# Mutating a minibinder against a Lacticaseibacillus hydrocarbon binding protein

The target was a hydrocarbon binding protein from Lacticaseibacillus, or possibly one domain of it. The site was a largely helical surface bordered by a strand and loops.

Target sequence: MANSYKDLLNLSATGPLFGQLMLRDLLLPDLLGQETESITYWAGRSLARRLPVVEDDLTELFARVGFGILTPATSKRHQRMYTLSGTTVETRIANFEAPDFRIEAGFLAQSLQQELGCVVEAHETVDRHKKTITLTAVIDEKTPQPKTESHISLAEL

Starting minibinder, 85 residues: MSYVLRRLARFLRYAIFVSSLPNFEDSPDYEFILDTARDFYQVAKNRGDEEGIEIAEELSEVLKEGDKEERIRRLRELLARAESQ

Predicted complex (target, then binder):
């Protein structure tokens, strides 16, 4: 899988998608180095604090910011699971060996934590055959956290 | 390394990165990082992770250090402690 900037030019992707691949999958890791995975998860959590939406609005927000199509999946006790899919996700999985989806995981974790009022952590699992991501939010109901007092209403923007 | 210490180590790497940026105390991330350090204290307490408790307590104090170089030095010491377990 190509990790050089020159190899990116061989992709058929253009415009906004090409720009996202360049920034997310090449430039950002080059700037952040070995700490990329830690930094992007917590950066995603910080971003969600600035964009507080309820769970019902997460699908719309993910689509608008270009993370992908977020769909609730079968959940387990103390876990909420989501599938992240769509052209952006497929293209990133197809063209990079280890594309970083930790911003999305951190954003999901913080969004749920702020709504539920307890600690939430999340992680991502890549399905390279389906070219989708499973985001798994693990909920610690025993550890309270402040709930956000106001949410952005995407319908009113 | 314990569950708490692994999460603390990842968070410490983020905190070091943000601490290295200009105007850390004026950043919107400053309060987020302080709040998160307090969250780690509570998680460590709930799990009985004594080293995690000690690191999280000290982390809260280190984040209030006004001298950038001293703050980063102390954060790196906490990271080394978390990873040495």
């Amino acid at each position: 899988m190509a990790n050089s900037y020159k190899d990116l030019l061989n992709l058929s992707a253009t415009g906004p998608l090409f720009g996202q691949l360049m920034l997310r999958d090449l430039l950002l890791p080059d700037l952040l180095g070995q700490e990329t995975e830690s930094i992007t998860y917590w950066a995603g959590r910080s971003l969600a604090r600035r964009l507080p939406v309820v769970e019902d609005d997460l699908t719309e927000l993910f689509a608008r910011v270009g993370f992908g199509i977020l769909t609730p999946a079968t959940s387990k006790r103390h876990q909420r699971m989501y599938t992240l899919s769509g052209t952006t996700v497929e293209t990133r999985i197809a063209n990079f060996e280890a594309p970083d989806f930790r911003i999305e995981a951190g954003f999901l974790a913080q969004s749920l934590q702020q709504e539920l009022g307890c600690v939430v952590e999340a992680h991502e699992t890549v399905d390279r055959h389906k070219k989708t991501i499973t985001l798994t939010a693990v909920i610690d109901e025993k550890t309270p956290q402040p709930k956000t007092e106001s949410h952005i209403s995407l319908a009113e923007l | 390394m314990s569950y708490v210490l692994r999460r603390l180590a990842r968070f410490l790497r983020y905190a070091i990165f943000v601490s290295s940026l200009p105007n850390f105390e004026d950043s919107p991330d400053y309060e987020f990082i302080l709040d998160t350090a307090r969250d780690f204290y509570q998680v460590a307490k709930n799990r009985g992770d004594e080293e995690g408790i000690e690191i999280a307590e000290e982390l809260s104090e280190v984040l209030k250090e006004g001298d950038k170089e001293e703050r980063i030095r102390r954060l790196r010491e906490l990271l080394a402690r978390a990873e040495s377990q």

The binder's first two helices lay around target W42, reaching target L32 and I39 with helix 1 and target R45, R49 and R50 with helix 2. Every structure and binding outcome here was computed rather than measured. Each variant was made from, and compared with, the best design so far, initially the starting one.

## T36W + D39L

On binder helix 2, T36 rested against target W42 and D39 against target Q145. Once tryptophan and leucine replaced them, the binder was predicted to bind far more loosely. No reliable placement emerged, and the variant was dropped. Crowding beside W42 was a plausible cause, though either mutation could have been responsible.

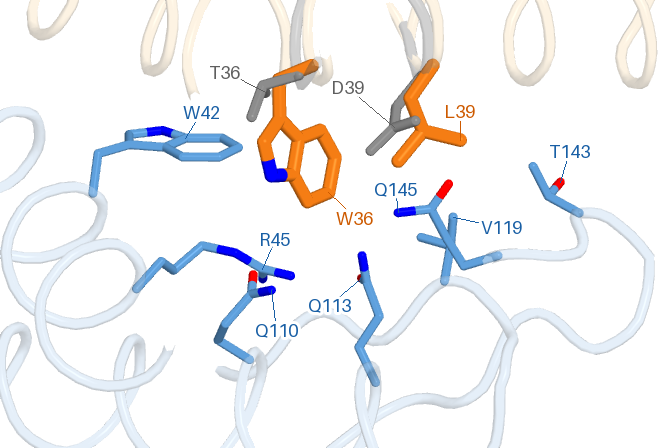
T36W + D39L near target W42 and Q145, with old side chains gray, new ones orange and target residues blue. Here and below, any dashes link polar atoms that lie close in one sampled model; the description keeps to bonds found in a majority of the models.

## Y14Q + T36F

Binder Y14, on helix 1, covered target I39, W42 and A43, while T36 met the same tryptophan. These mutations left a much weaker predicted binder, with no dependable orientation. Glutamine may have offered too little nonpolar surface, or phenylalanine too much bulk.

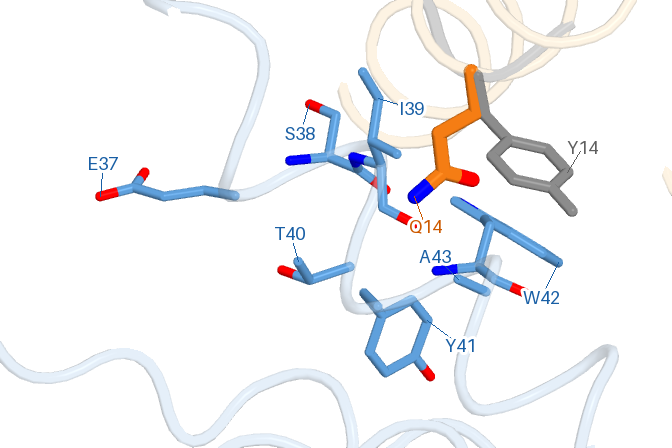
Y14Q laid onto the earlier design's pose, beside target I39, W42 and A43.

## R10E + Y14I

Consider next a charge reversal at binder R10, which touched target S38 near target R102, together with isoleucine in place of the Y14 ring. The pair badly hurt predicted binding, and the complex was uncertain. Glutamate should suit a nearby arginine, so suspicion fell on isoleucine, a poor match for a flat ring's shape.

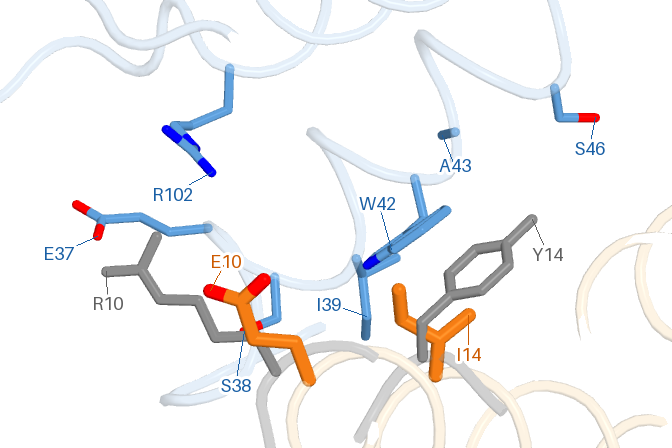
R10E + Y14I with target S38, I39, W42 and R102.

## R7M + F32L

Binder R7 formed a salt bridge with target E121, and F32 lay across target W42, R45, S46 and R49. With methionine and leucine installed, modelled binding was looser. The new contacts could not be trusted, but methionine cannot form a salt bridge, which may have contributed.

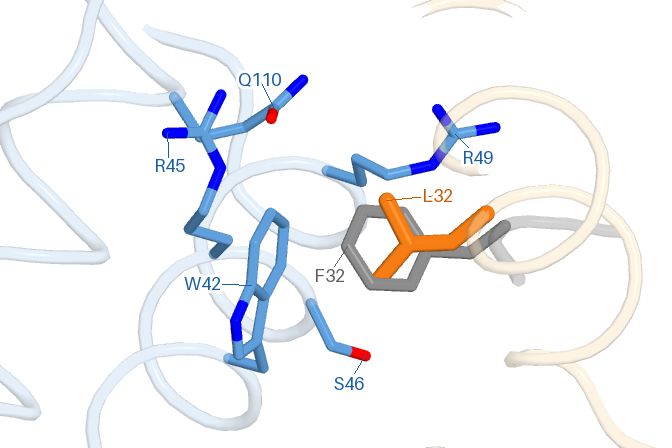
F32L facing target W42, R45, S46 and R49.

## R13K + F32S

Binder R13 paired with target E35 and touched target S38; here it became lysine, while the broadly contacting F32 shrank to serine. That left an about equally good binder in the prediction, so the starting design stayed.

K13 preserved the arginine's contacts, and S32 hydrogen-bonded to target S46. Target R49 traded its salt bridge with binder D35 for one with D39 and a hydrogen bond with T36. These polar contacts may have compensated for the missing ring.

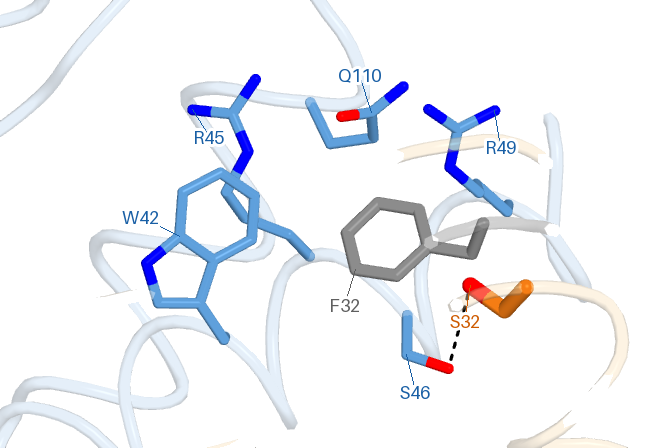
F32S beside target S46 and R49.

## D29H + D35E

Now take two acids on binder helix 2: D29 engaged target S46 and R50, and D35 paired with target R49. Mutating them to histidine and glutamate hardly changed predicted binding, and neither was kept. E35 on the binder maintained the salt bridge, while H29 found no lasting partner, suggesting that the D29 contacts were dispensable here.

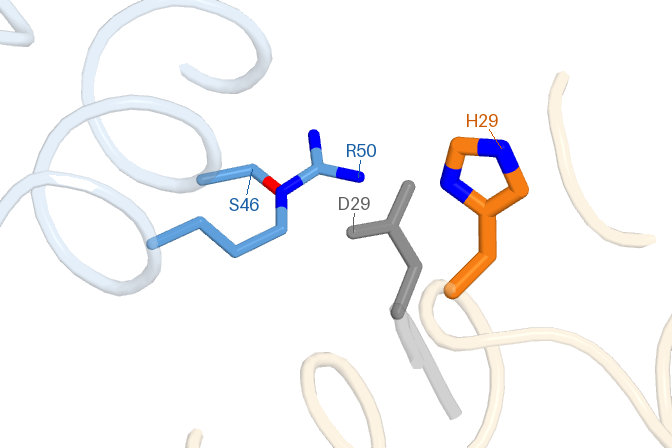
D29H with target S46 and R50.

## F32D + V43L

Aspartate replaced the binder's F32 ring beside target W42, and leucine replaced V43, which grazed target V119 and T143. Once both were in, the computed binding weakened and the binder had no clear position. The nearby target arginines seemed an inviting setting for an acid, but stripping water from aspartate may have cost more than they returned.

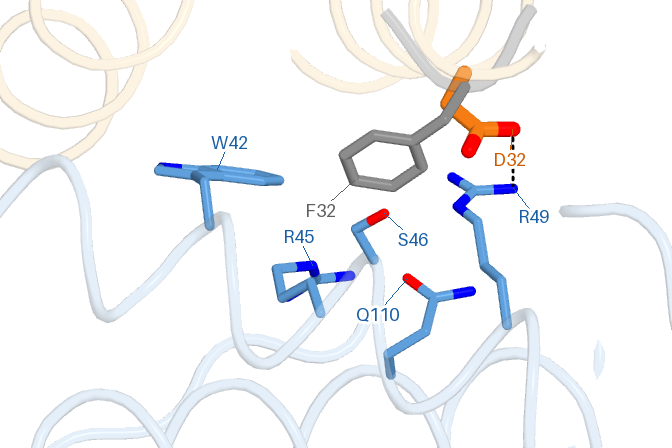
F32D among target W42, R45, S46 and R49.

## R7Y + T36V

This variant changed binder R7, the partner of target E121, and T36, the neighbour of target W42. It left the binder far weaker by prediction, without a credible docking. Tyrosine removed a charge and valine a hydroxyl, and either loss could have mattered.

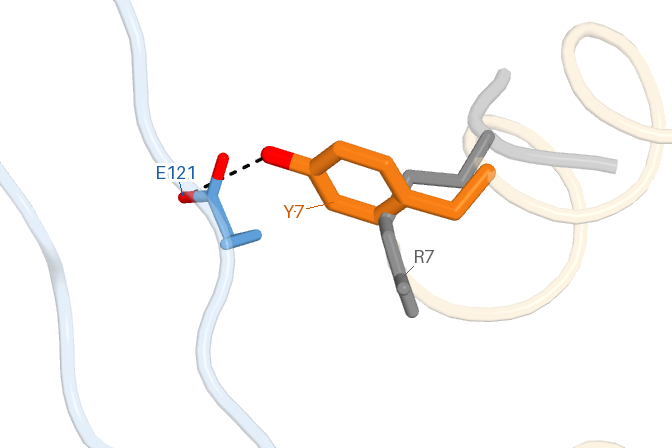
R7Y opposite target E121.

## R13N + E31W

Turn to binder R13, salt-bridged to target E35, and E31, which had no persistent target contact. Asparagine and tryptophan at these positions hurt predicted binding and left the geometry unresolved. Since lysine had been tolerated at 13, the lost positive charge was a reasonable suspect, though tryptophan was not excluded.

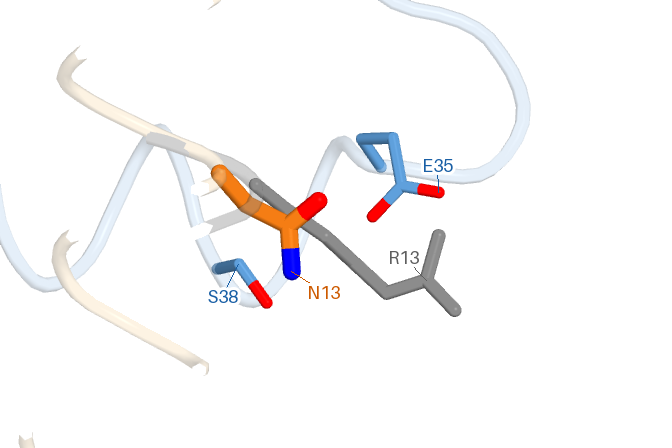
R13N next to target E35 and S38.

## F11H + F32G

Binder F11 and F32 both leaned on target W42, from different helices. When they became histidine and glycine, expected binding was much looser, and no convincing complex formed. Serine had been tolerated at 32, so the more polar ring at 11 or glycine's tendency to destabilize helices seemed likelier causes than the loss of F32 alone.

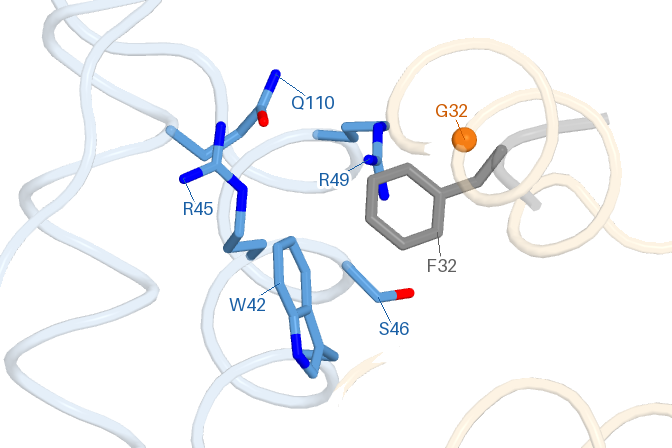
F32G near target W42, R45 and S46.

## D39S + R71I

Binder D39 sat against target Q145, whereas R71, on helix 4, made no regular contact with the target. The two mutations left a far stronger predicted binder, which became the best design so far.

S39 only brushed target V119 and Q145, and I71 stayed out of contact. Elsewhere, binder P28 met target R50 and binder Q42 hydrogen-bonded to Q145. Binder R10 no longer sat close to target R102, and F32 lost touch with W42. The smaller, neutral serine may have let the helices settle differently, but an indirect contribution from I71 remained possible.

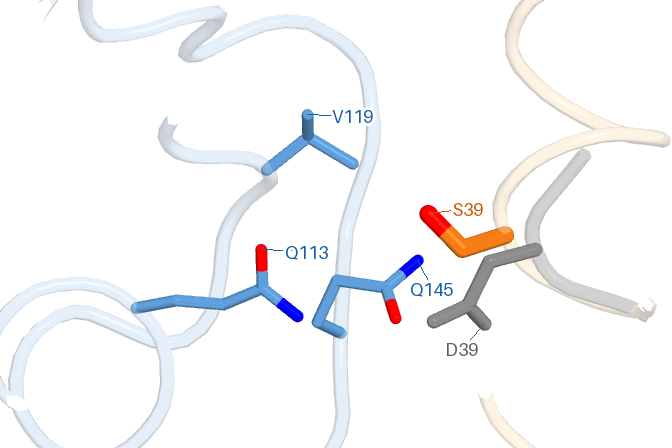
D39S with target Q113, V119 and Q145.

## S39F + F40V

Next, the binder's new S39, lightly touching target V119 and Q145, became phenylalanine, and F40, against target W42, became valine. This greatly hurt modelled binding. With no trustworthy placement to inspect, crowding at 39 and a gap at 40 were only candidate explanations.

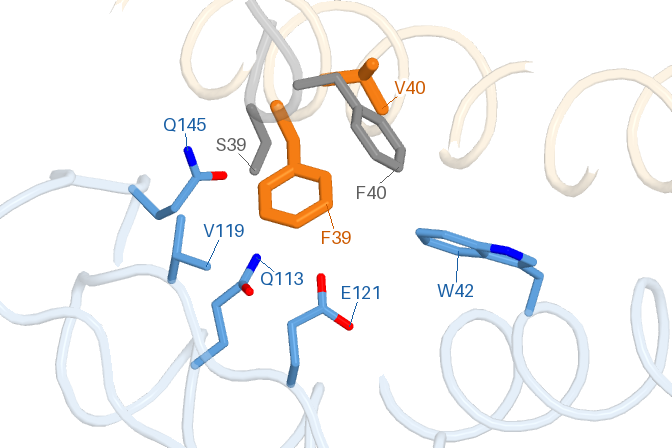
S39F + F40V near target W42, V119 and Q145.

## R10E + V43L

Binder R10 touched target S38, and V43 now rested on target V119. With glutamate and leucine substituted, the binder was predicted to bind about as before, and the pair was not carried forward.

E10 formed a salt bridge with target R102 and F32 regained target W42, but L43 lost V119. Binder R7 exchanged one like-charged target neighbour, R45, for R102. Gains and losses may have cancelled. This tolerance also pointed toward Y14I and F32D in the earlier setbacks, although the background had since changed.

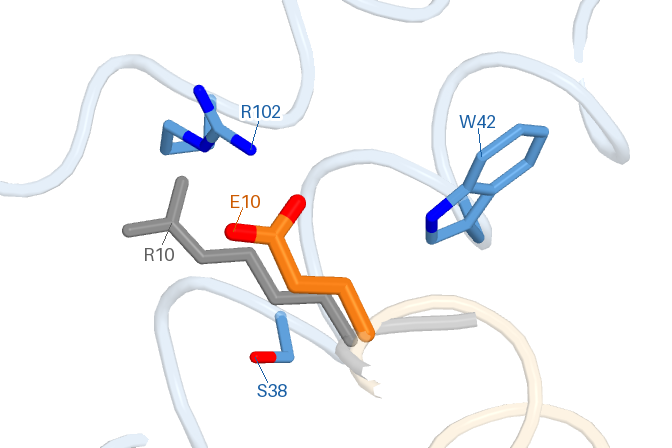
R10E with target S38, W42 and R102.

## Y14F + S39D

Here binder Y14, over target I39, W42 and A43, lost its hydroxyl, and S39, skimming target V119 and Q145, reverted to aspartate. The result was a much weaker binder in the model.

F14 kept the same neighbours, D39 touched Q145 and hydrogen-bonded to target Q113, and F32 returned to W42. These contacts did not explain the drop. It fitted a preference for serine at 39, but the hydroxyl at 14 could also have mattered.

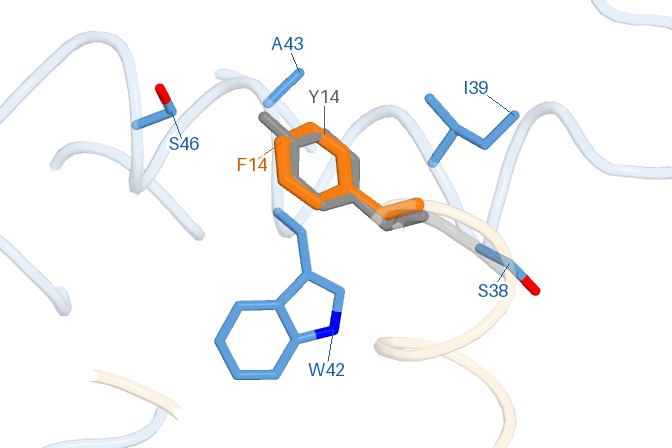
Y14F against target I39, W42 and A43.

## Y3F + F40L

Consider two other binder aromatics: Y3 just reached target E121 from helix 1, and F40 bore on target W42. Changing them to phenylalanine and leucine sharply reduced predicted binding. F3 settled against E121, but L40 made no sustained target contact, and binder P28 lost target R50. Uncovering W42 seemed the likelier cause, consistent with the variant containing F40V.

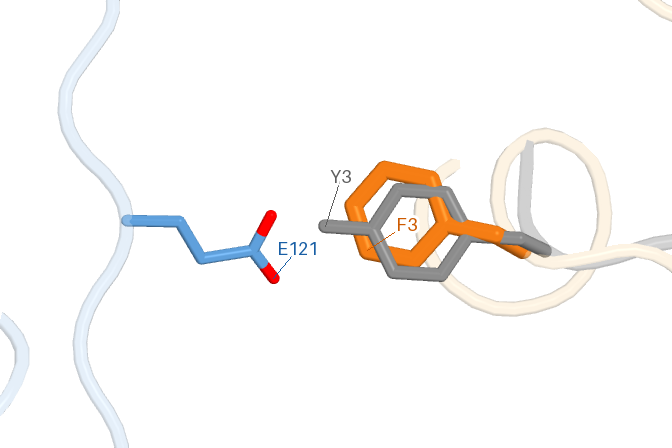
Y3F beside target E121.

## P28Y + Q42H

On binder helix 2, P28 touched target R50 and Q42 hydrogen-bonded to target Q145. Once tyrosine and histidine took their places, computed binding was far looser.

Y28 still met R50, while H42 lay against target T143 without the Q145 bond. F32 regained target W42, but binder R10 again approached target R102. The lost bond, that repulsion or the removal of proline near the helix start could each have contributed.

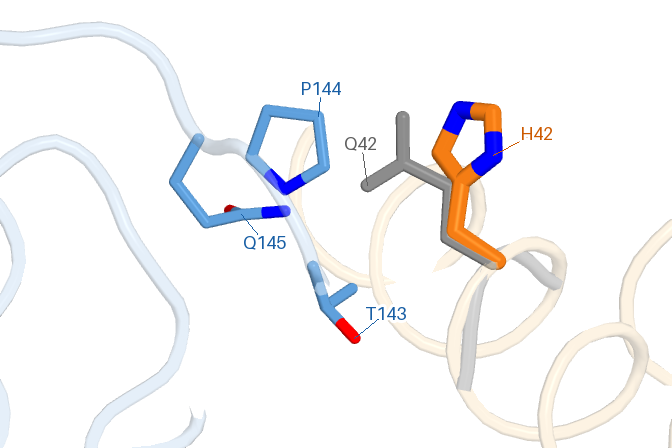
Q42H by target T143, P144 and Q145.

## R10S + Q42D

Still on the D39S + R71I background, serine replaced binder R10, beside target S38, and aspartate replaced Q42, the partner of target Q145. This left a far stronger predicted binder, and both mutations were kept.

S10 hydrogen-bonded to target W42, and D42 retained the Q145 bond. Binder F32 recovered W42, and N46 gained a hydrogen bond to the backbone of target K142. Binder R7 lay near target R102 instead of R45. Shorter side chains and less positive charge probably suited this arginine-rich site, though neither mutation was tested alone.

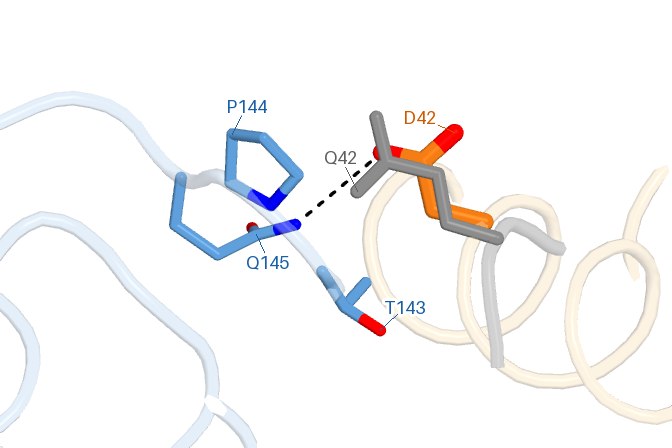
Q42D alongside target T143, P144 and Q145.

## The final design and what this target wants

The best design overall carried R10S + D39S + Q42D + R71I. It had a confidently modelled interface and was predicted to bind far better than the start.

Final sequence: MSYVLRRLASFLRYAIFVSSLPNFEDSPDYEFILDTARSFYDVAKNRGDEEGIEIAEELSEVLKEGDKEEIIRRLRELLARAESQ

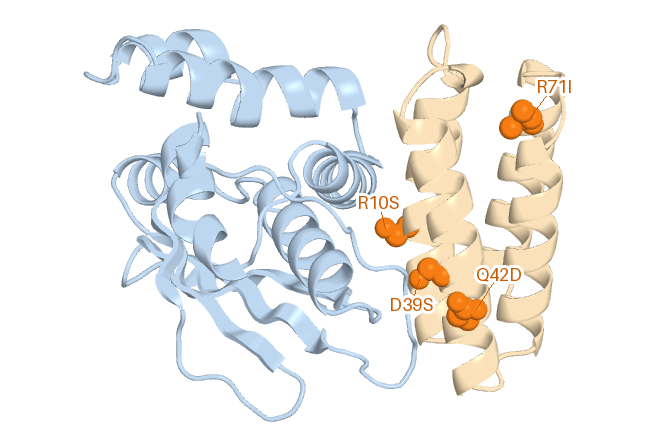
The whole final complex, with the target pale blue, the binder pale orange and side chains differing from the start as orange spheres.

The predictions favored surrounding target W42 with binder aromatics F11, Y14 and F40, plus the small T36. Every variant that altered one of these fared far worse, although mutations always came in pairs. Position 32 accepted phenylalanine or serine, whereas variants with leucine, aspartate or glycine lost ground.

Around that core, they favored positive binder residues at 7 and 13, facing target E121 and E35, while either acid served at 35, facing target R49. The best combination put short polar side chains at binder 10, 39 and 42, hydrogen-bonding to target W42 and Q145. The changes to avoid, by these predictions, were bulk at 36 or 39, loss of the charges at 7 and 13, and trimming the aromatics at 11, 14 and 40.